# Binder mutations against a Lysinibacillus DUF4304 protein

The target is a DUF4304 domain-containing protein from unclassified Lysinibacillus.

Target sequence: MIGSPEINKVIRKILSPVLKDNGFEKVNTRRNWGWKDHCILVLDITAVGKYFSDVTGWSPMSVYVELGIYYDFVLPKDGEIKIGTKGELLPKSHQCQLQRQLFCSLDQSKYTNDFDNPAEKERNDIWWIQPDGSNIEEVISDIKQDFITNGLEWLKKKQI

Starting minibinder: SLLEMLKKLYELNKENMEEQRKAAAGSHRSTPIRDEGHMFTQEEQEELNEKMLNIVKKMIERLEKELQ

In silico complex, binder last:
């Protein structure tokens, strides 16, 4: 089973440059921020992890992707905002007042067709990542495409 | 002005909640463990969003009262 370094290399190769080109000033692989006049853009990539995998059958390295816009003149939705070493605010996507997921357009039925729960078979808010890493580039490319096609428009429309 | 930004944020939040409801209408999912994953259910997301809208609305009302 491959680990996070292999996936992170592909993220840095395929997705991270697009984020840098589109308003994200701090691009740290799975946690990404862009500071604007009145808000902070956020893009988070999160692995579903072992417990979710054990319960549902999704590969534990499978990921979901969230966009957020944090407005600093209102309290966060959840918890306290982490402050970076330079004093910058580092909100997580779930703390943002505006949030949405990115969505998978790949046919994942070849990985999920044996699942017991139909809701897990049919969901499109998680990208399956093979334990052997064979599909990492396909997954990250699809994330990039949904960011370009849908995420950028949302970020533009939902900024004040 | 802060008041104008709050009013705009209120409207953007309402729009985004409707967009999220439409996106969820065709799918179902399990929620991961909240302590490590913050993948909220649709109902939990709506509760948090409603709380946020109420906070913003109260801030608007307070500022409008102070400007009178």
């Amino acid at each position: 089973m491959i680990g996070s370094p292999e996936i992170n290399k592909v993220i840095r190769k395929i997705l991270s440059p697009v984020l840098k080109d589109n308003g994200f000033e701090k691009v740290n692989t799975r946690r990404n921020w862009g500071w604007k006049d009145h808000c902070i853009l956020v893009l988070d990539i999160t692995a579903v992890g072992k417990y979710f995998s054990d319960v549902t059958g999704w590969s534990p390295m499978s990921v979901y992707v969230e966009l957020g816009i944090y407005y600093d003149f209102v309290l966060p939705k959840d918890g306290e905002i982490k402050i970076g070493t330079k004093g910058e605010l580092l909100p997580k996507s779930h703390q943002c007042q505006l949030q949405r997921q990115l969505f998978c357009s790949l046919d994942q039925s070849k990985y999920t067709n044996d699942f017991d729960n139909p809701a897990e078979k049919e969901r499109n808010d998680i990208w399956w990542i093979q334990p052997d890493g064979s599909n990492i580039e396909e997954v990250i490319s699809d994330i990039k495409q949904d960011f370009i096609t849908n995420g950028l428009e949302w970020l533009k429309k939902k900024q004040i | 002005s802060l008041l104008e930004m709050l009013k705009k944020l209120y409207e953007l939040n309402k729009e985004n909640m409707e967009e999220q409801r439409k996106a969820a209408a065709g799918s179902h999912r399990s929620t991961p463990i909240r302590d490590e994953g913050h993948m909220f259910t649709q109902e939990e997301q709506e509760e948090l969003n409603e709380k946020m809208l109420n906070i913003v609305k109260k801030m608007i009302e307070r500022l409008e009262k102070e400007l009178q």

All structures and outcomes here are computed, and none is confirmed by experiment.

## The first helix and the loop

In silico, the first trial, Asn13→Ala + Gly26→Tyr, should raise affinity over the starting binder, and it becomes the reference. Ala13 only grazes target Leu98, which the asparagine lay against, and position 26 makes no lasting contact either way. Removing a polar amide from beside a leucine may help, but the contacts do not explain the gain.

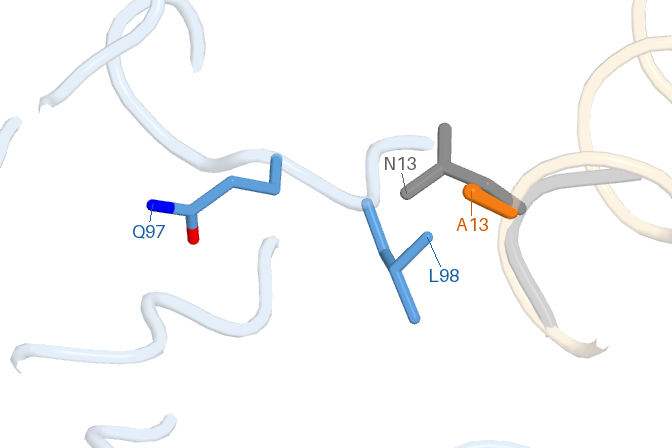
Asn13→Ala near target Gln97 and Leu98, with the old side chain gray, the new one orange and target residues blue. In every panel, a dashed line is a polar contact in that particular model; the text follows the consensus of the predictions, so the two can differ.

For Lys8→Arg + Glu19→Asp + Ile33→Leu, the takeaway is that predicted binding holds steady, so the reference stays. Each swap preserves its chemistry: Arg8 still meets target Ile160, Asp19 keeps the salt bridge to target Lys158, and Leu33 retains target Phe52, Tyr64 and Ile126, losing Val48.

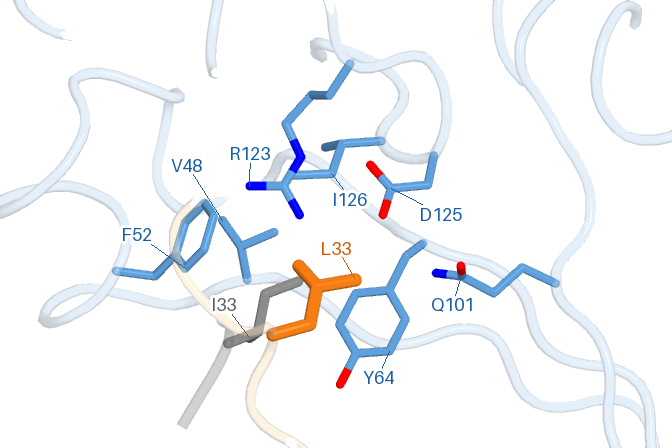
Ile33→Leu among target Val48, Phe52, Tyr64 and Ile126.

With Thr31→Glu + Gly37→Pro + Met52→Val in place, the modelled target is engaged about as well as by the reference. Glu31 gives up the threonine's contacts, including hydrogen bonds to target Glu120 and Arg123, and Pro37 finds no partner. Val52, in the second helix, keeps target Gln97 but loses Lys77. New contacts from binder Leu12 and His38 may compensate.

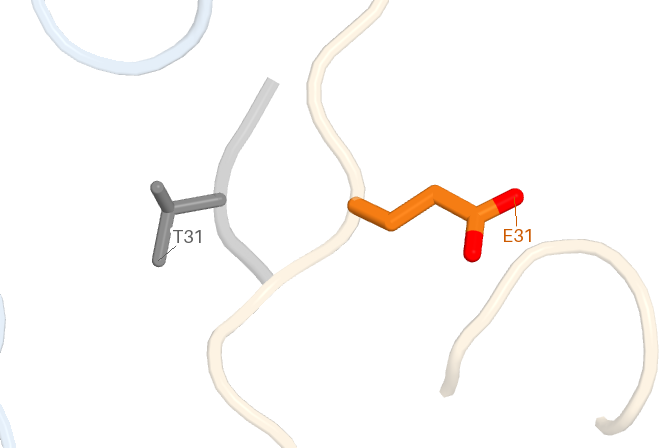
Thr31→Glu, with the old binder laid onto the new pose.

Computationally, Ile33→Arg + Glu36→Asp should leave affinity essentially unaltered. Arg33 trades some hydrophobic contact for salt bridges to target Glu66 and Asp125, and Asp36 pairs with target Lys92. Repulsion from nearby target Arg123 may offset these additions.

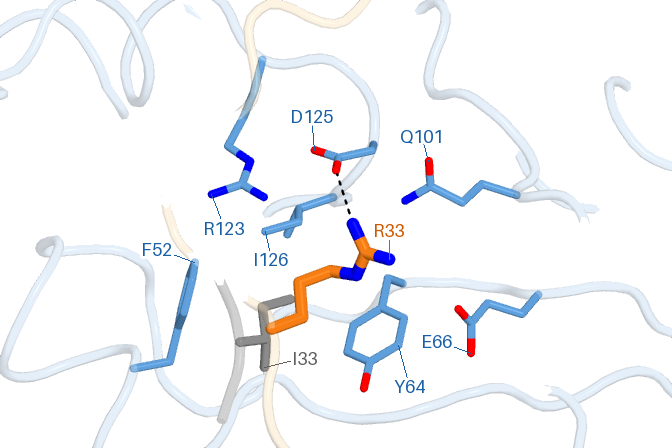
Ile33→Arg near target Glu66, Arg123 and Asp125.

The predicted verdict on Leu12→Ala + Tyr26→Asp is that binding holds. Ala12 barely reaches target Lys158, where the leucine rested, while binder Glu19 gains a salt bridge to target Lys157. Position 26 remains unengaged, so its ring seems dispensable.

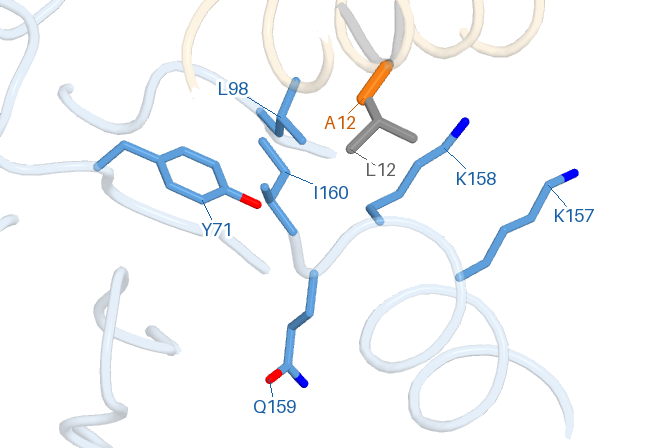
Leu12→Ala near target Leu98, Lys158 and Ile160.

Carrying Leu9→Met + Asp35→His, the binder is expected to match the reference. Flexible, hydrophobic Met9 keeps target Tyr71, Phe73 and Val74, exchanging Leu98 for Gln97 and Ile160. His35 forfeits the aspartate's hydrogen bonds to the backbone of target Tyr51 and Phe52, at no evident net cost.

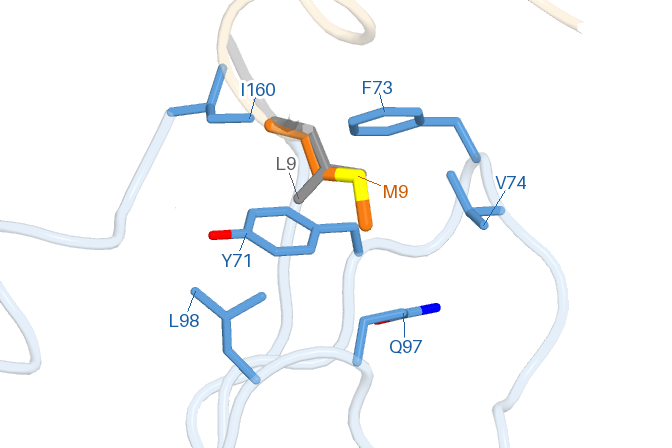
Leu9→Met beside target Tyr71, Phe73 and Val74.

In silico, Met39→Tyr + Asn49→Tyr should not alter affinity. Tyr39 leaves target Tyr64 to lie against Gln101 and hydrogen-bond to Asp125. Tyr49 swaps a hydrogen bond to target Lys77 for contact with Leu98, so both rings mostly exchange partners.

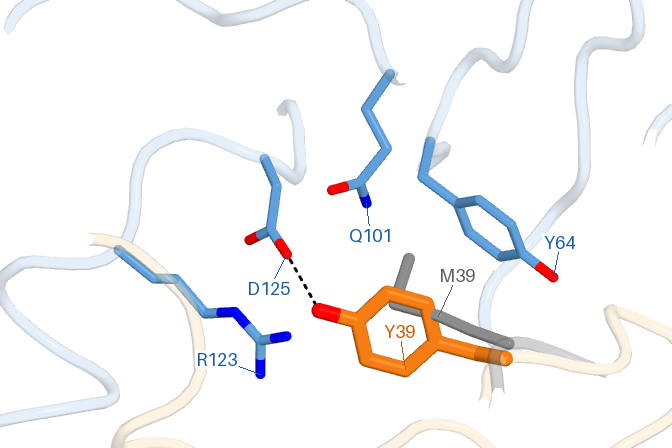
Met39→Tyr near target Tyr64, Gln101 and Asp125.

The takeaway for Leu2→Lys + Tyr26→Arg + Asp35→Ser is no real change in predicted binding. Lys2 loosens the contact with target Phe73, Arg26 stays unengaged, and Ser35 drops the hydrogen bonds to the backbone of target Tyr51 and Phe52. These again look optional. The first trial's design remains the reference.

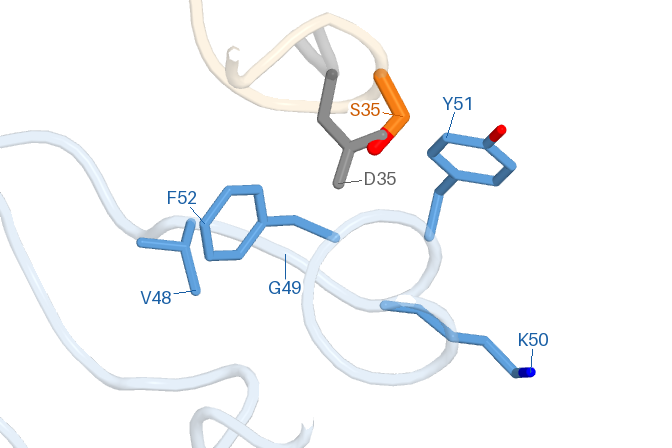
Asp35→Ser near target Val48, Tyr51 and Phe52.

## Around target Lys158 and Tyr64

With Glu19→Ile + Ala23→Ile in place, the target is predicted to be engaged far worse than by the reference. Ile23 makes fuller contact with target Phe103, but uncharged Ile19 cannot keep the salt bridge to target Lys158. Since aspartate was tolerated at 19, the lost charge is a likely cause, though the bulk at 23 is not tested separately.

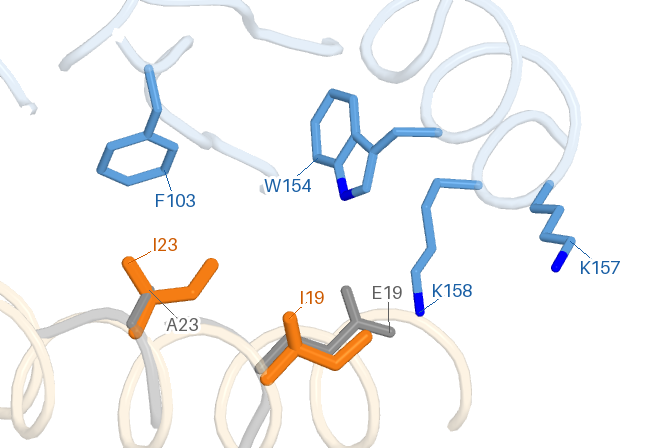
Glu19→Ile + Ala23→Ile near target Phe103, Trp154, Lys157 and Lys158.

By computation, Gly37→Pro + Lys58→Gln should leave affinity where it is. Pro37 settles against target Thr46, whereas the glycine only brushed Tyr64, and position 58 stays off the interface. The loop seems to tolerate a stiffer residue without profiting.

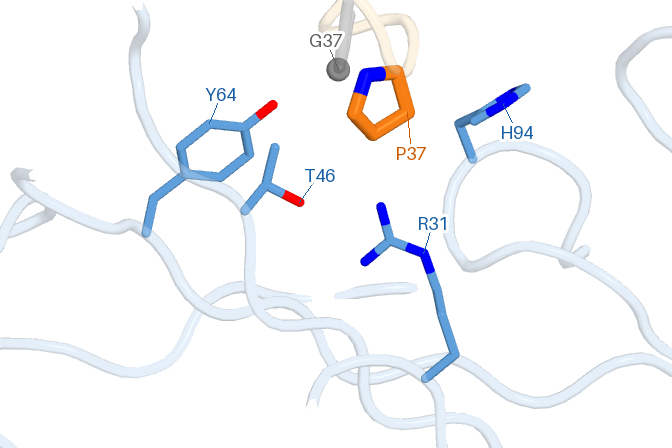
Gly37→Pro near target Thr46, Tyr64 and His94.

For Glu15→Gly + Glu19→Lys + Tyr26→Ser, the forecast is that binding deteriorates sharply. Both salt bridges to target Lys158 vanish, and Lys19 puts a positive charge beside it. The binder shifts, and its Asn16 loses target Trp154. Ser26 is unengaged, like its predecessors. Charge reversal probably hurts, and glycine may also weaken the helix.

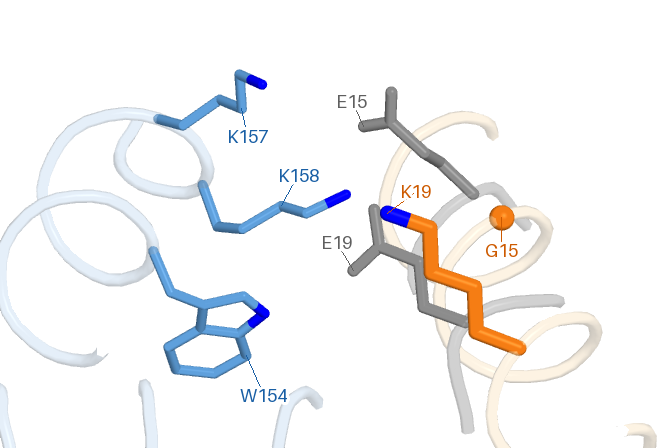
Glu15→Gly + Glu19→Lys near target Trp154, Lys157 and Lys158.

## The loop across target Glu66 and Tyr51

With Ile33→Arg + Phe40→Arg + Met52→Val in place, the modelled target is engaged better, and this design becomes the reference. Arg40 exchanges contact with target His94 for a salt bridge to Glu66. Arg33 leaves the isoleucine's hydrophobic patch for target Val55, while binder Pro32 picks up target Phe52 and binder Met39 gains target Ile126. Val52 keeps target Gln97.

Arg33 and Val52 each appeared earlier without benefit, which points toward Arg40 or the combination, though no variant isolates it.

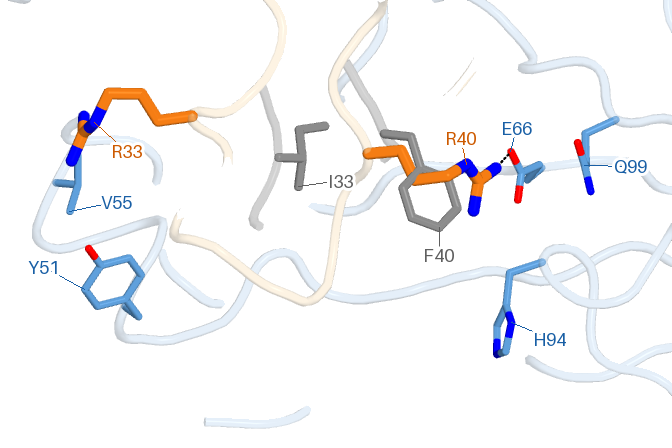
Ile33→Arg + Phe40→Arg near target Val55, Glu66 and His94, with the old binder laid onto the new pose.

In silico, Arg34→Gly + Glu36→Asp should not alter affinity relative to this new reference. Arg34 had no lasting partner to lose. The shorter Asp36 lets go of target Tyr51 and Phe52, suggesting that those contacts contribute little.

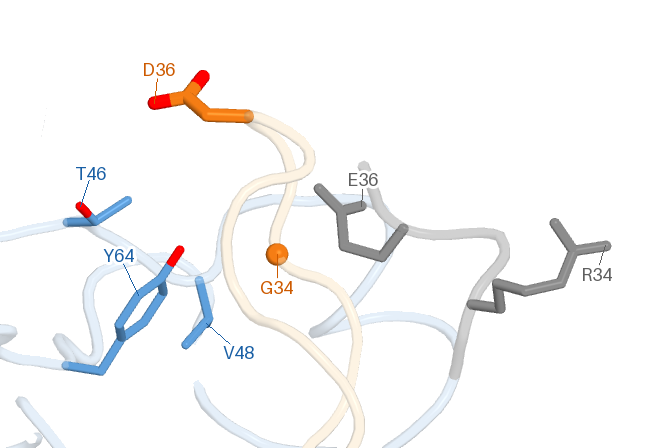
Arg34→Gly + Glu36→Asp near target Thr46, Val48 and Tyr64, with the old binder laid onto the new pose.

The takeaway for Ser27→Ala + Arg34→Gly is that computed binding holds steady. Ser27 only skimmed target Phe103 and Asn124, and Ala27 loses even that, while Gly34 grazes target Tyr51. Binder His28 gains target Ala119 and Arg123 to no net effect.

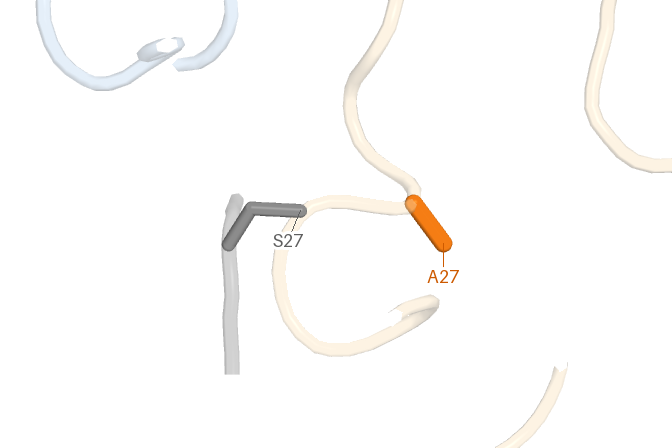
Ser27→Ala, with the old binder laid onto the new pose.

## The two helices and their neighbouring loop

Given Met5→Leu + Val52→Arg + Met59→Tyr, the target is expected to be engaged worse than by the reference. Arg52 adds a salt bridge to target Asp78 and hydrogen bonds to Gln99 and the backbone of His94 and Cys96. However, Leu5 loses target Ile160, Tyr59 loses target Val74, and binder Arg40 parts from target Glu66. The new polar bonds apparently fail to repay these losses, and no single mutation can be blamed.

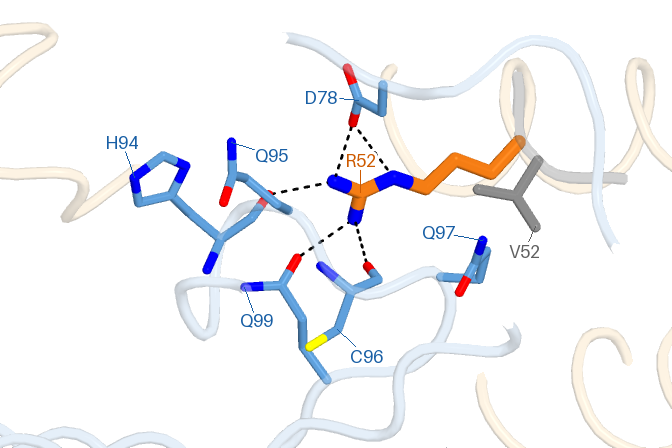
Val52→Arg near target Asp78, His94, Cys96 and Gln99.

In silico, Glu4→Ala + Ser27→Ala + Arg34→Gly should leave affinity unchanged. Positions 4 and 34 have no stable partner before or after, and Ala27 skims target Phe103 and Asn124 as the serine did. Binder His28 releases target Glu122 without apparent penalty.

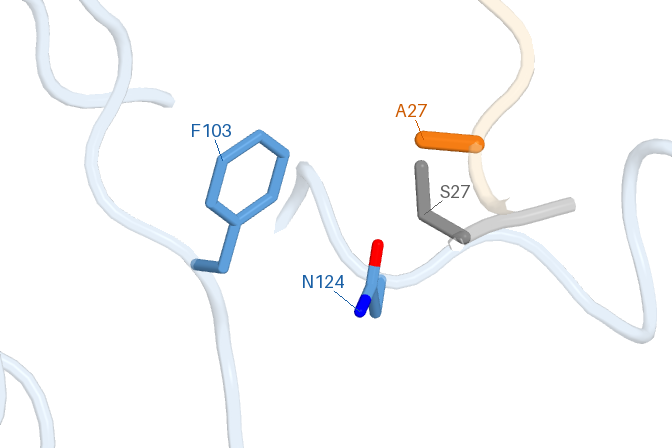
Ser27→Ala beside target Phe103 and Asn124.

For Lys14→Gln + Arg34→Gly, predicted binding again holds. Position 14 stays clear of the target, and Gly34 only brushes target Tyr51. Every trial with glycine at 34 is neutral, so that arginine appears unnecessary.

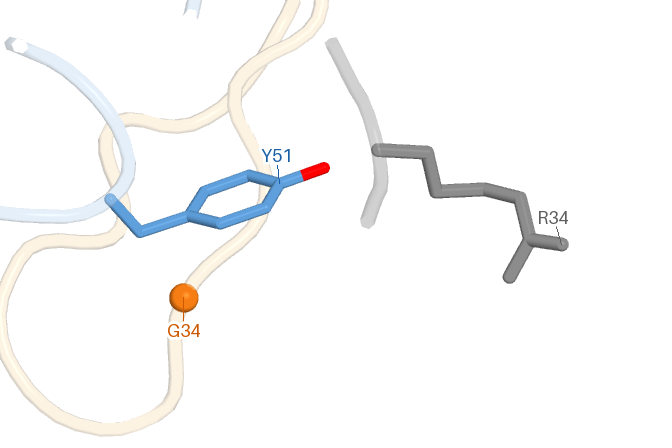
Arg34→Gly near target Tyr51, with the old binder laid onto the new pose.

With Asn16→Gly + Asp35→Asn + Glu36→Gln in place, the modelled target is engaged worse than by the reference. Gly16 loses the amide's hydrogen bonds to target Trp154 and the Gln99 backbone. Asn35 leaves target Tyr51, Gln36 keeps it but loses Phe52, and binder Arg40 again parts from target Glu66. Other changes at 35 and 36 were tolerated, making Gly16 the leading suspect, although removing both loop charges could also matter.

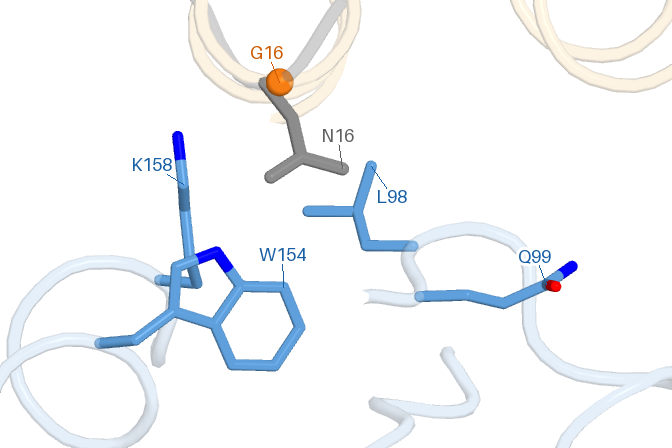
Asn16→Gly near target Leu98, Gln99, Trp154 and Lys158.

## The whole interface

The best design is the twelfth trial's, carrying Asn13→Ala + Gly26→Tyr + Ile33→Arg + Phe40→Arg + Met52→Val. It is predicted to bind better than the start, with a confidently modelled interface.

Final sequence: SLLEMLKKLYELAKENMEEQRKAAAYSHRSTPRRDEGHMRTQEEQEELNEKVLNIVKKMIERLEKELQ

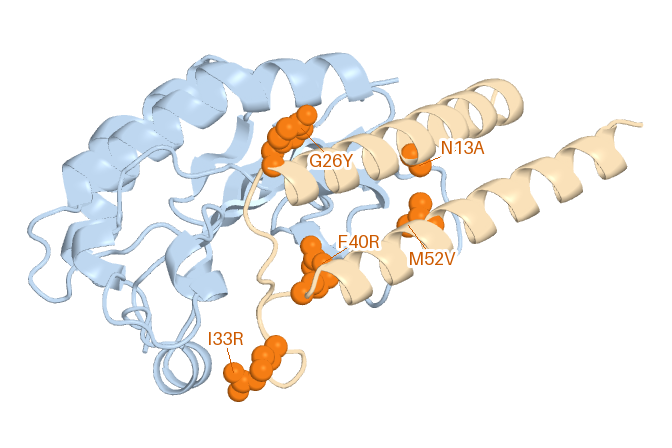
The final complex, with the target pale blue, the binder pale orange and side chains that differ from the start as orange spheres.

The predictions favor a first helix with hydrophobic side chains at 5, 6 and 9 against target Phe73 and its neighbours. They favor acids at binder 15 and especially 19, facing target Lys158, and asparagine at binder 16, bonding to target Trp154 and Gln99. In the loop they lean toward binder Arg40 paired with target Glu66, and in the second helix toward retaining Val52 and Met59 against target Gln97, Val74 and Leu75. Binder positions 26, 27 and 34 look permissive.

They disfavor designs with a neutral or positive residue at binder 19, glycine at 15 or 16, or added polar bonds that come at the expense of existing contacts. Because every trial combines mutations, these preferences for individual positions remain inferences.